The target was cytochrome c oxidase assembly factor 4 homolog from butterflies (Papilionoidea), possibly a single domain of it. The site was a largely helical surface with hydrophobic side chains among polar and charged ones.

Target sequence: MTIKPREKVETDDDPVESMLKKAGCLDLHYKVQECINTTKDWRKCQTEVNNFKDCITKHKQEMTQLKS

Starting nanobody (VHH), the first reference: EVQLLESGGGLVQAGDSLRLSCAASGRTDSIKYMGWFRQAPGKEREFVAAIVDPIDFMYYADSVKGRFTISRDNAKNTVYLQMNSLKPEDTAIYYCAADVEFDIIGLLRESGYDYWGQGTQVTVSS

Predicted starting complex, target first:
């Protein structure tokens, strides 16, 4: 068993993390993680998933280096 | 556990198109995101594209933007990579990868993916 936190992301330069911070969606990403870790099924986490998805959709500009 | 099987690779001419497929099996309902990586001879494996299942979010490497499209058929647990306007520089072994943790901060990194296919060769001649 391993802890899968940020051991594989050792810098603050991660492009996805930076985009989530800039859009103000990083906390919502963590809330989805917490719900999935508790329920073991993301389908039981609809509120958290929808909140995160809505945040990303609303802040499309900050995410546009993915598609612009 | 999750098993991934790529298909659709081959030898094509510059300017041609190919569609790669990655069929997932096993505990496919646990997959949170899938991606494509490629490794050219003598180079490190590099990120190509990824799709994040719960939020239908796609991300592309700059070198393939506008030419490659990632998509998912949830009914068949299959992810596709449509590769258009292929160049000799796209020659590589293409690997499908998947992860079961919802942690998309690792989306662009090999270390963000626990499950890997064996790869499919794409060769683009000039």
């Amino acid at each position: 068993m391993t802890i899968k936190p940020r051991e594989k992301v050792e810098t603050d330069d991660d492009p996805v993390e930076s985009m989530l911070k800039k859009a103000g969606c990083l906390d919502l990403h963590y809330k989805v993680q917490e719900c999935i870790n508790t329920t073991k099924d993301w389908r039981k986490c609809q509120t958290e998933v929808n909140n995160f998805k809505d945040c990303i959709t609303k802040h499309k500009q900050e995410m546009t280096q993915l598609k612009s | 556990e999750v098993q991934l099987l790529e298909s659709g690779g081959g030898l094509v001419q510059a300017g041609d198109s190919l569609r790669l497929s990655c069929a997932a099996s096993g505990r496919t309902d646990s997959i949170k995101y899938m991606g494509w990586f490629r490794q050219a001879p003598g180079k490190e494996r590099e990120f190509v594209a990824a799709i994040v299942d719960p939020i239908d979010f796609m991300y592309y490497a700059d070198s393939v933007k506008g030419r490659f499209t990632i998509s998912r058929d949830n009914a068949k647990n299959t992810v596709y990579l449509q590769m258009n306007s292929l160049k000799p520089e796209d020659t590589a072994i293409y690997y499908c990868a998947a992860d079961v943790e919802f942690d998309i901060i690792g989306l662009l990194r090999e270390s963000g993916y626990d499950y890997w296919g064996q790869g499919t060769q794409v060769t683009v001649s000039s």

All structures and binding outcomes here were computational predictions, not laboratory measurements. Numbering is sequential along each chain rather than by an antibody scheme.

## Variant 1: positions 32 and 54

The binder's changes were lysine 32 to leucine (CDR1) and proline 54 to lysine (CDR2). Both old residues touched target Trp42, and Lys32 also met target Ile36. The pair was predicted to be strongly advantageous and became the reference. Those contacts persisted, while binder Asp29 gained a backbone hydrogen bond to target Trp42 and a salt bridge with Arg43. Leucine plausibly suited this hydrophobic patch, though neither change was isolated.

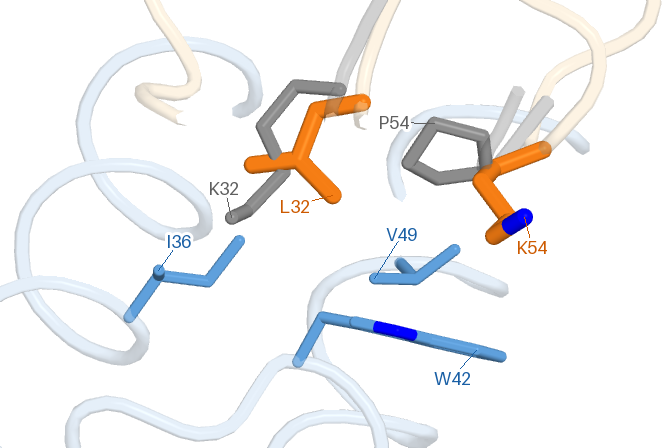
Lysine 32 to leucine and proline 54 to lysine (old side chains gray, new orange), with target Ile36, Trp42 and Val49 in blue. The close-ups each come from a single predicted structure, whose polar contacts are dashed; the text follows the consensus of the predictions, so the two can differ.

## Variant 2: position 55

Changing isoleucine 55 to aspartate replaced a CDR2 residue resting against target Phe52 and Lys53. This was predicted to be severely damaging. The binder shifted, with Asp55 hydrogen-bonding to target Thr57 and binder Asp29 losing its new bonds. A charge probably fitted poorly beside the aromatic ring.

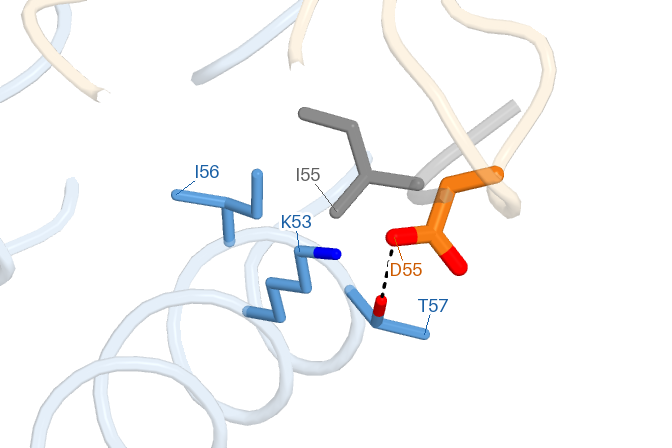
Isoleucine 55 to aspartate near target Lys53, Ile56 and Thr57, with the old binder overlaid on the new pose.

## Variant 3: positions 32 and 59

Leucine 32 to lysine, beside target Ile36 and Trp42, accompanied tyrosine 59 to isoleucine in CDR2, where the ring touched target Val16, Met19 and Gln65. The predicted damage was large, and the binder could not be placed reliably. Lys32 had been workable initially, so losing the tyrosine may have contributed.

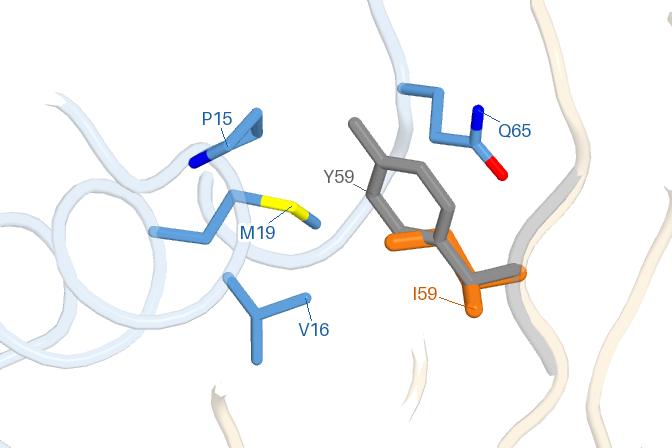
Tyrosine 59 to isoleucine, overlaid on the earlier pose, near target Val16, Met19 and Gln65.

## Variant 4: positions 55 and 109

Isoleucine 55 to methionine, against target Phe52 and Lys53, came with arginine 109 to histidine in CDR3, where arginine formed a salt bridge with target Asp14. Together they were predicted to be highly damaging. No dependable pose emerged, leaving the cause unresolved.

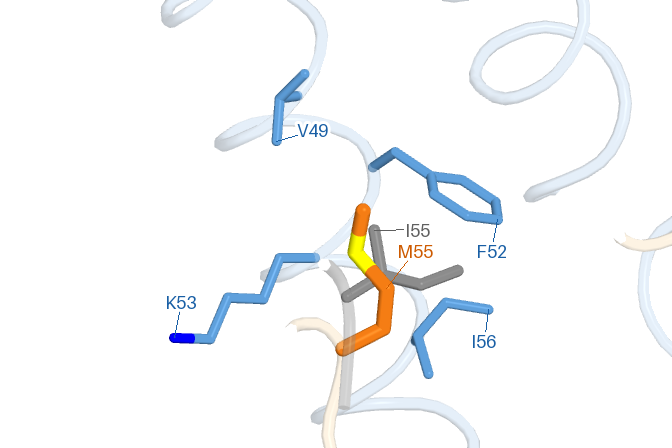
Isoleucine 55 to methionine beside target Phe52, Lys53 and Ile56.

## Variant 5: positions 59 and 104

Tyrosine 59 to tryptophan was paired with isoleucine 104 to valine (CDR3). Tyr59 touched target Val16, Met19 and Gln65; Ile104 touched target Val16, Leu20, His29 and Phe52. The combination was predicted to be severely damaging. Trp59 reached target Pro15 but left Gln65, which also lost its hydrogen bonds with the binder's framework. Val104 no longer reached target Val16 or Leu20. Either loss could have contributed.

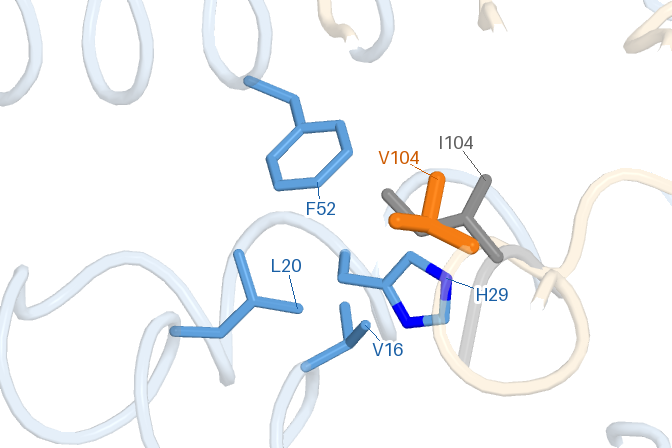
Isoleucine 104 to valine among target Val16, Leu20, His29 and Phe52.

## Variant 6: positions 56 and 102

This variant combined aspartate 56 to asparagine (CDR2) with phenylalanine 102 to leucine (CDR3). Asp56 grazed target Lys53, whereas Phe102 nestled among target His29, Val32, Ile36 and Phe52. Heavy damage was predicted, with no trustworthy placement of the binder. Losing the broad aromatic surface seemed the likelier cause.

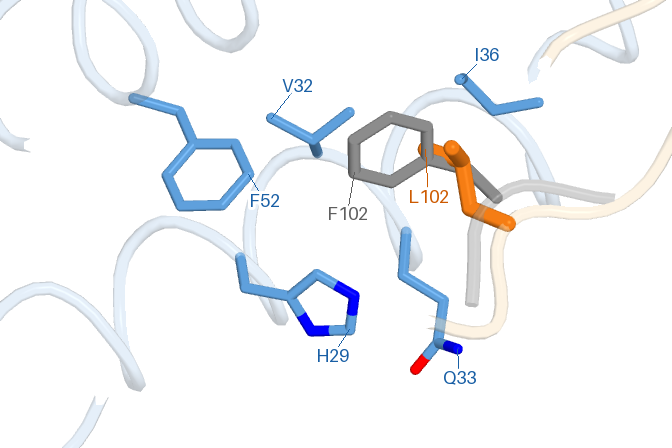
Phenylalanine 102 to leucine, overlaid on the earlier pose, near target His29, Val32, Ile36 and Phe52.

## Variant 7: positions 55 and 109

Isoleucine 55 to phenylalanine enlarged the residue against target Phe52 and Lys53, while arginine 109 to asparagine removed the charge facing target Asp14. The pair was predicted to be strongly damaging. Its pose was uncertain, so crowding and a lost salt bridge remained conjectures.

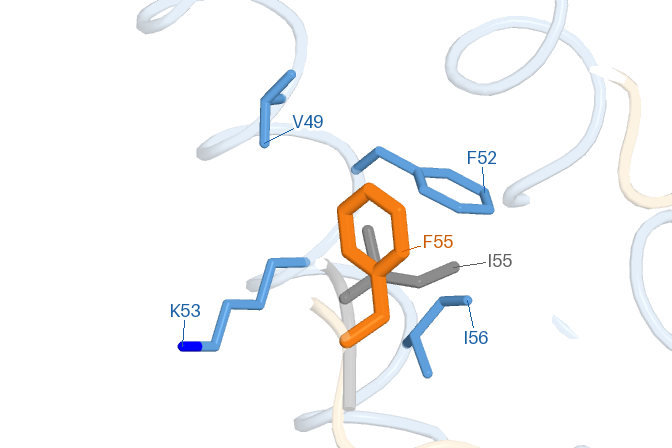
Isoleucine 55 to phenylalanine beside target Phe52, Lys53 and Ile56.

## Variant 8: position 106

Glycine 106 to arginine altered a CDR3 position without consistent target contact. Predicted to be advantageous, it entered the reference. Arg106 hydrogen-bonded to the backbone of target Glu7 and lay against target Arg6. These contacts may have outweighed repulsion between the arginines.

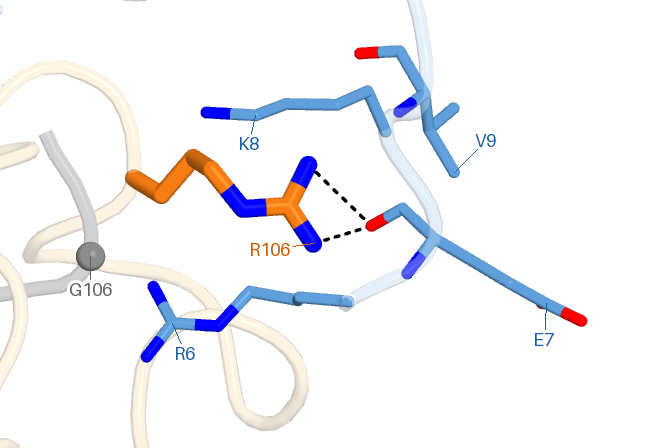
Glycine 106 to arginine near target Arg6 and Glu7.

## Variant 9: positions 54 and 57

Two CDR2 changes came together: lysine 54 to arginine, beside target Trp42, and phenylalanine 57 to aspartate, whose ring had touched target Met19 and Met63. They were predicted to be very damaging. Arg54 kept its contact and Asp57 formed a salt bridge with target Lys60, but binder Tyr59 lost its packing. An ion pair apparently could not replace that hydrophobic cluster.

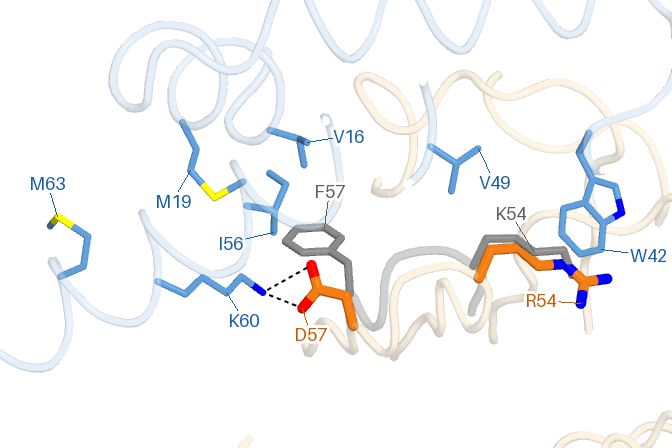
Lysine 54 to arginine and phenylalanine 57 to aspartate, with target Met19, Trp42, Lys60 and Met63.

## Variant 10: positions 101 and 102

In CDR3, glutamate 101 to tyrosine joined phenylalanine 102 to tryptophan. Glu101 had no stable partner; Phe102 sat among target His29, Val32, Ile36 and Phe52. The variant was predicted to be damaging. Tyr101 only brushed the target, Trp102 lost target His29, and binder Ile104 lost target Val16 and Leu20. The larger ring may have displaced its neighbor.

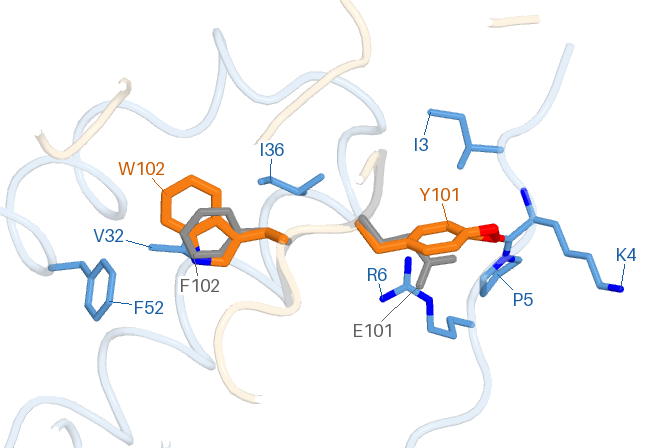
Glutamate 101 to tyrosine and phenylalanine 102 to tryptophan, with target Ile3, Lys4, Val32, Ile36 and Phe52.

## Variant 11: positions 99 and 104

Aspartate 99 to glycine, at a CDR3 position without lasting target contact, accompanied isoleucine 104 to valine, facing target Val16, Leu20, His29 and Phe52. The pair was predicted to be tolerated, and the reference stayed. Val104 kept only target His29, including the backbone hydrogen bond. This pointed toward tryptophan as the problem in variant 5, although removing Asp99 might have masked a cost here.

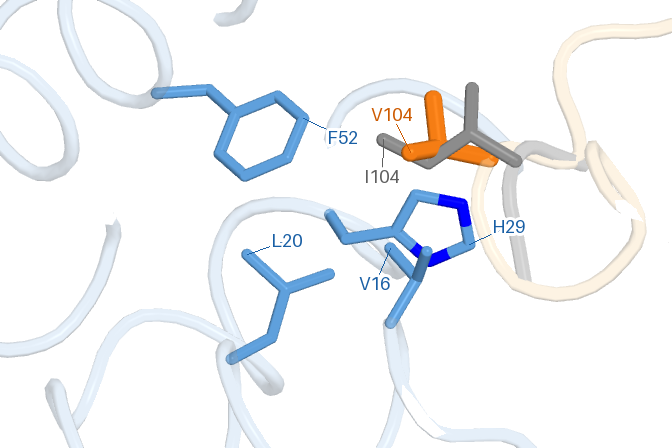
Isoleucine 104 to valine facing target Val16, Leu20, His29 and Phe52.

## Variant 12: positions 99 and 105

Aspartate 99 to alanine came with isoleucine 105 to threonine, also in CDR3. Only Ile105 had a steady partner, target Glu17. The changes were predicted to be advantageous, and both joined the reference. Thr105 kept that partner, Ala99 gained none, and binder Tyr59 reached target Pro15. A polar residue may have suited the glutamate, but the contacts did not clearly explain the gain.

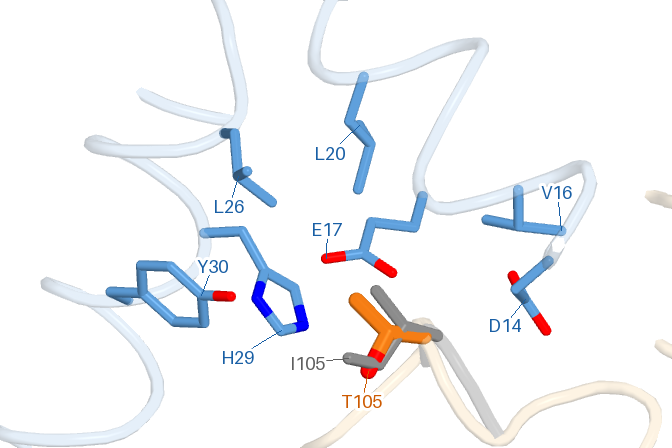
Isoleucine 105 to threonine near target Asp14, Glu17 and His29.

## Variant 13: position 109

Arginine 109 to lysine replaced a residue now lying against target Glu10. The prediction was neutral, leaving the reference unchanged. Lys109 formed a salt bridge with that glutamate, suggesting either positive side chain could serve.

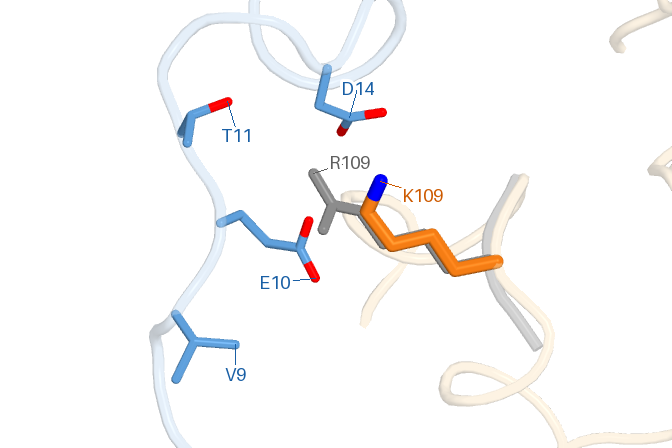
Arginine 109 to lysine near target Glu10 and Asp14.

## Variant 14: positions 106 and 108

The CDR3 changes were arginine 106 to histidine and leucine 108 to valine. Arg106 by now lacked a persistent contact, while Leu108 touched target Pro15. The pair was predicted to be tolerated but was not kept. His106 grazed target Asp14 and Val108 retained target Pro15, so little seemed lost.

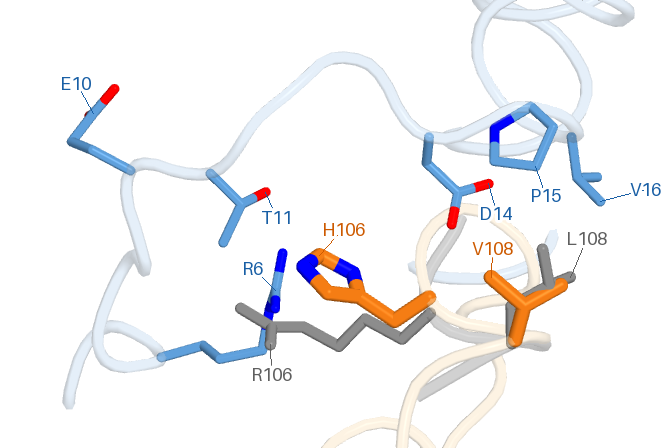
Arginine 106 to histidine and leucine 108 to valine, near target Asp14 and Pro15.

## Variant 15: positions 32 and 57

Leucine 32 to proline, beside target Ile36 and Trp42, accompanied phenylalanine 57 to methionine, beside target Met19 and Met63. Modelling predicted this to be severely damaging. Pro32 lost steady contact and Met57 merely brushed target Val16, probably weakening both hydrophobic patches.

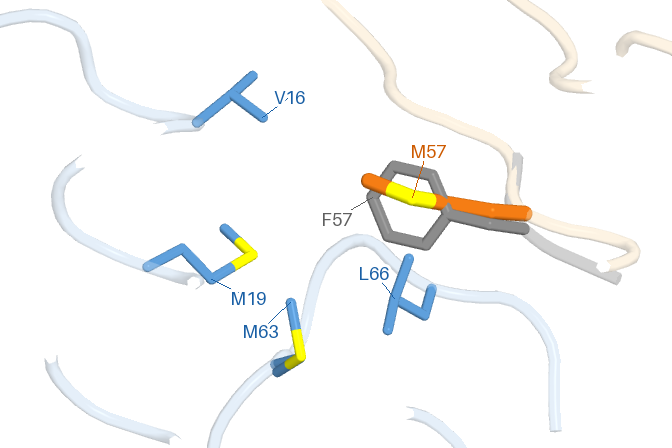
Phenylalanine 57 to methionine near target Val16, Met19 and Met63.

## Variant 16: positions 32 and 111

Leucine 32 to proline, again facing target Ile36 and Trp42, was paired with serine 111 to valine, at a CDR3 position without regular contact. This was predicted to be damaging. Neither new residue engaged the target steadily. Lost leucine packing was the likely cause, and the larger drop in variant 15 suggested that binder Phe57 mattered too.

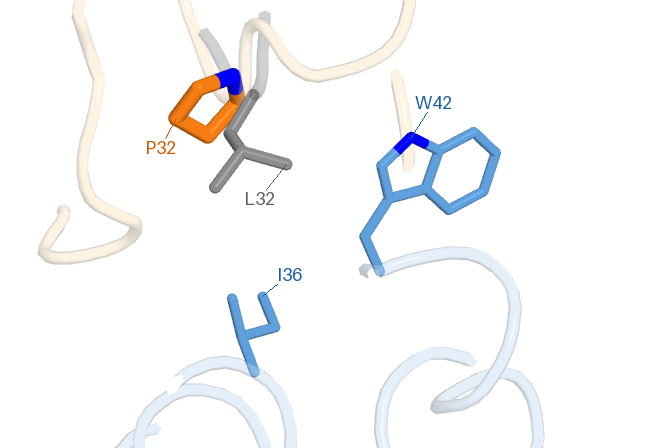
Leucine 32 to proline beside target Ile36 and Trp42.

## What the predictions favored

Variant 12 was the best design, with a confidently modelled interface and a large predicted advantage over the start. It had acquired Leu32, Lys54, Ala99, Thr105 and Arg106.

Final sequence: EVQLLESGGGLVQAGDSLRLSCAASGRTDSILYMGWFRQAPGKEREFVAAIVDKIDFMYYADSVKGRFTISRDNAKNTVYLQMNSLKPEDTAIYYCAAAVEFDITRLLRESGYDYWGQGTQVTVSS

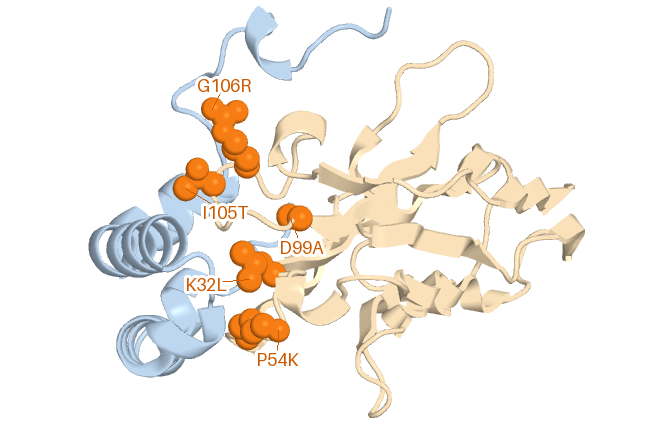
The final complex, with the target pale blue, the binder pale orange and side chains differing from the start as orange spheres.

The predictions favored a hydrophobic center: binder Phe102 and Ile104 around target His29 and Phe52, with backbone hydrogen bonds to target Gln33 and His29, respectively. Around it they favored binder Leu32 against target Ile36 and Trp42, binder Ile55 against target Phe52, and the binder's aromatic Phe57 and Tyr59 over target Met19. At the polar edges, binder Asp29 paired with target Arg43, and either arginine or lysine at binder position 109 suited target Glu10.

Binder positions 99, 105, 106 and 108 appeared more accommodating. The predictions disfavored aspartate at 55 and, in paired changes, other replacements there, proline at 32, resizing Phe102 or Tyr59, and removing the ring of Phe57.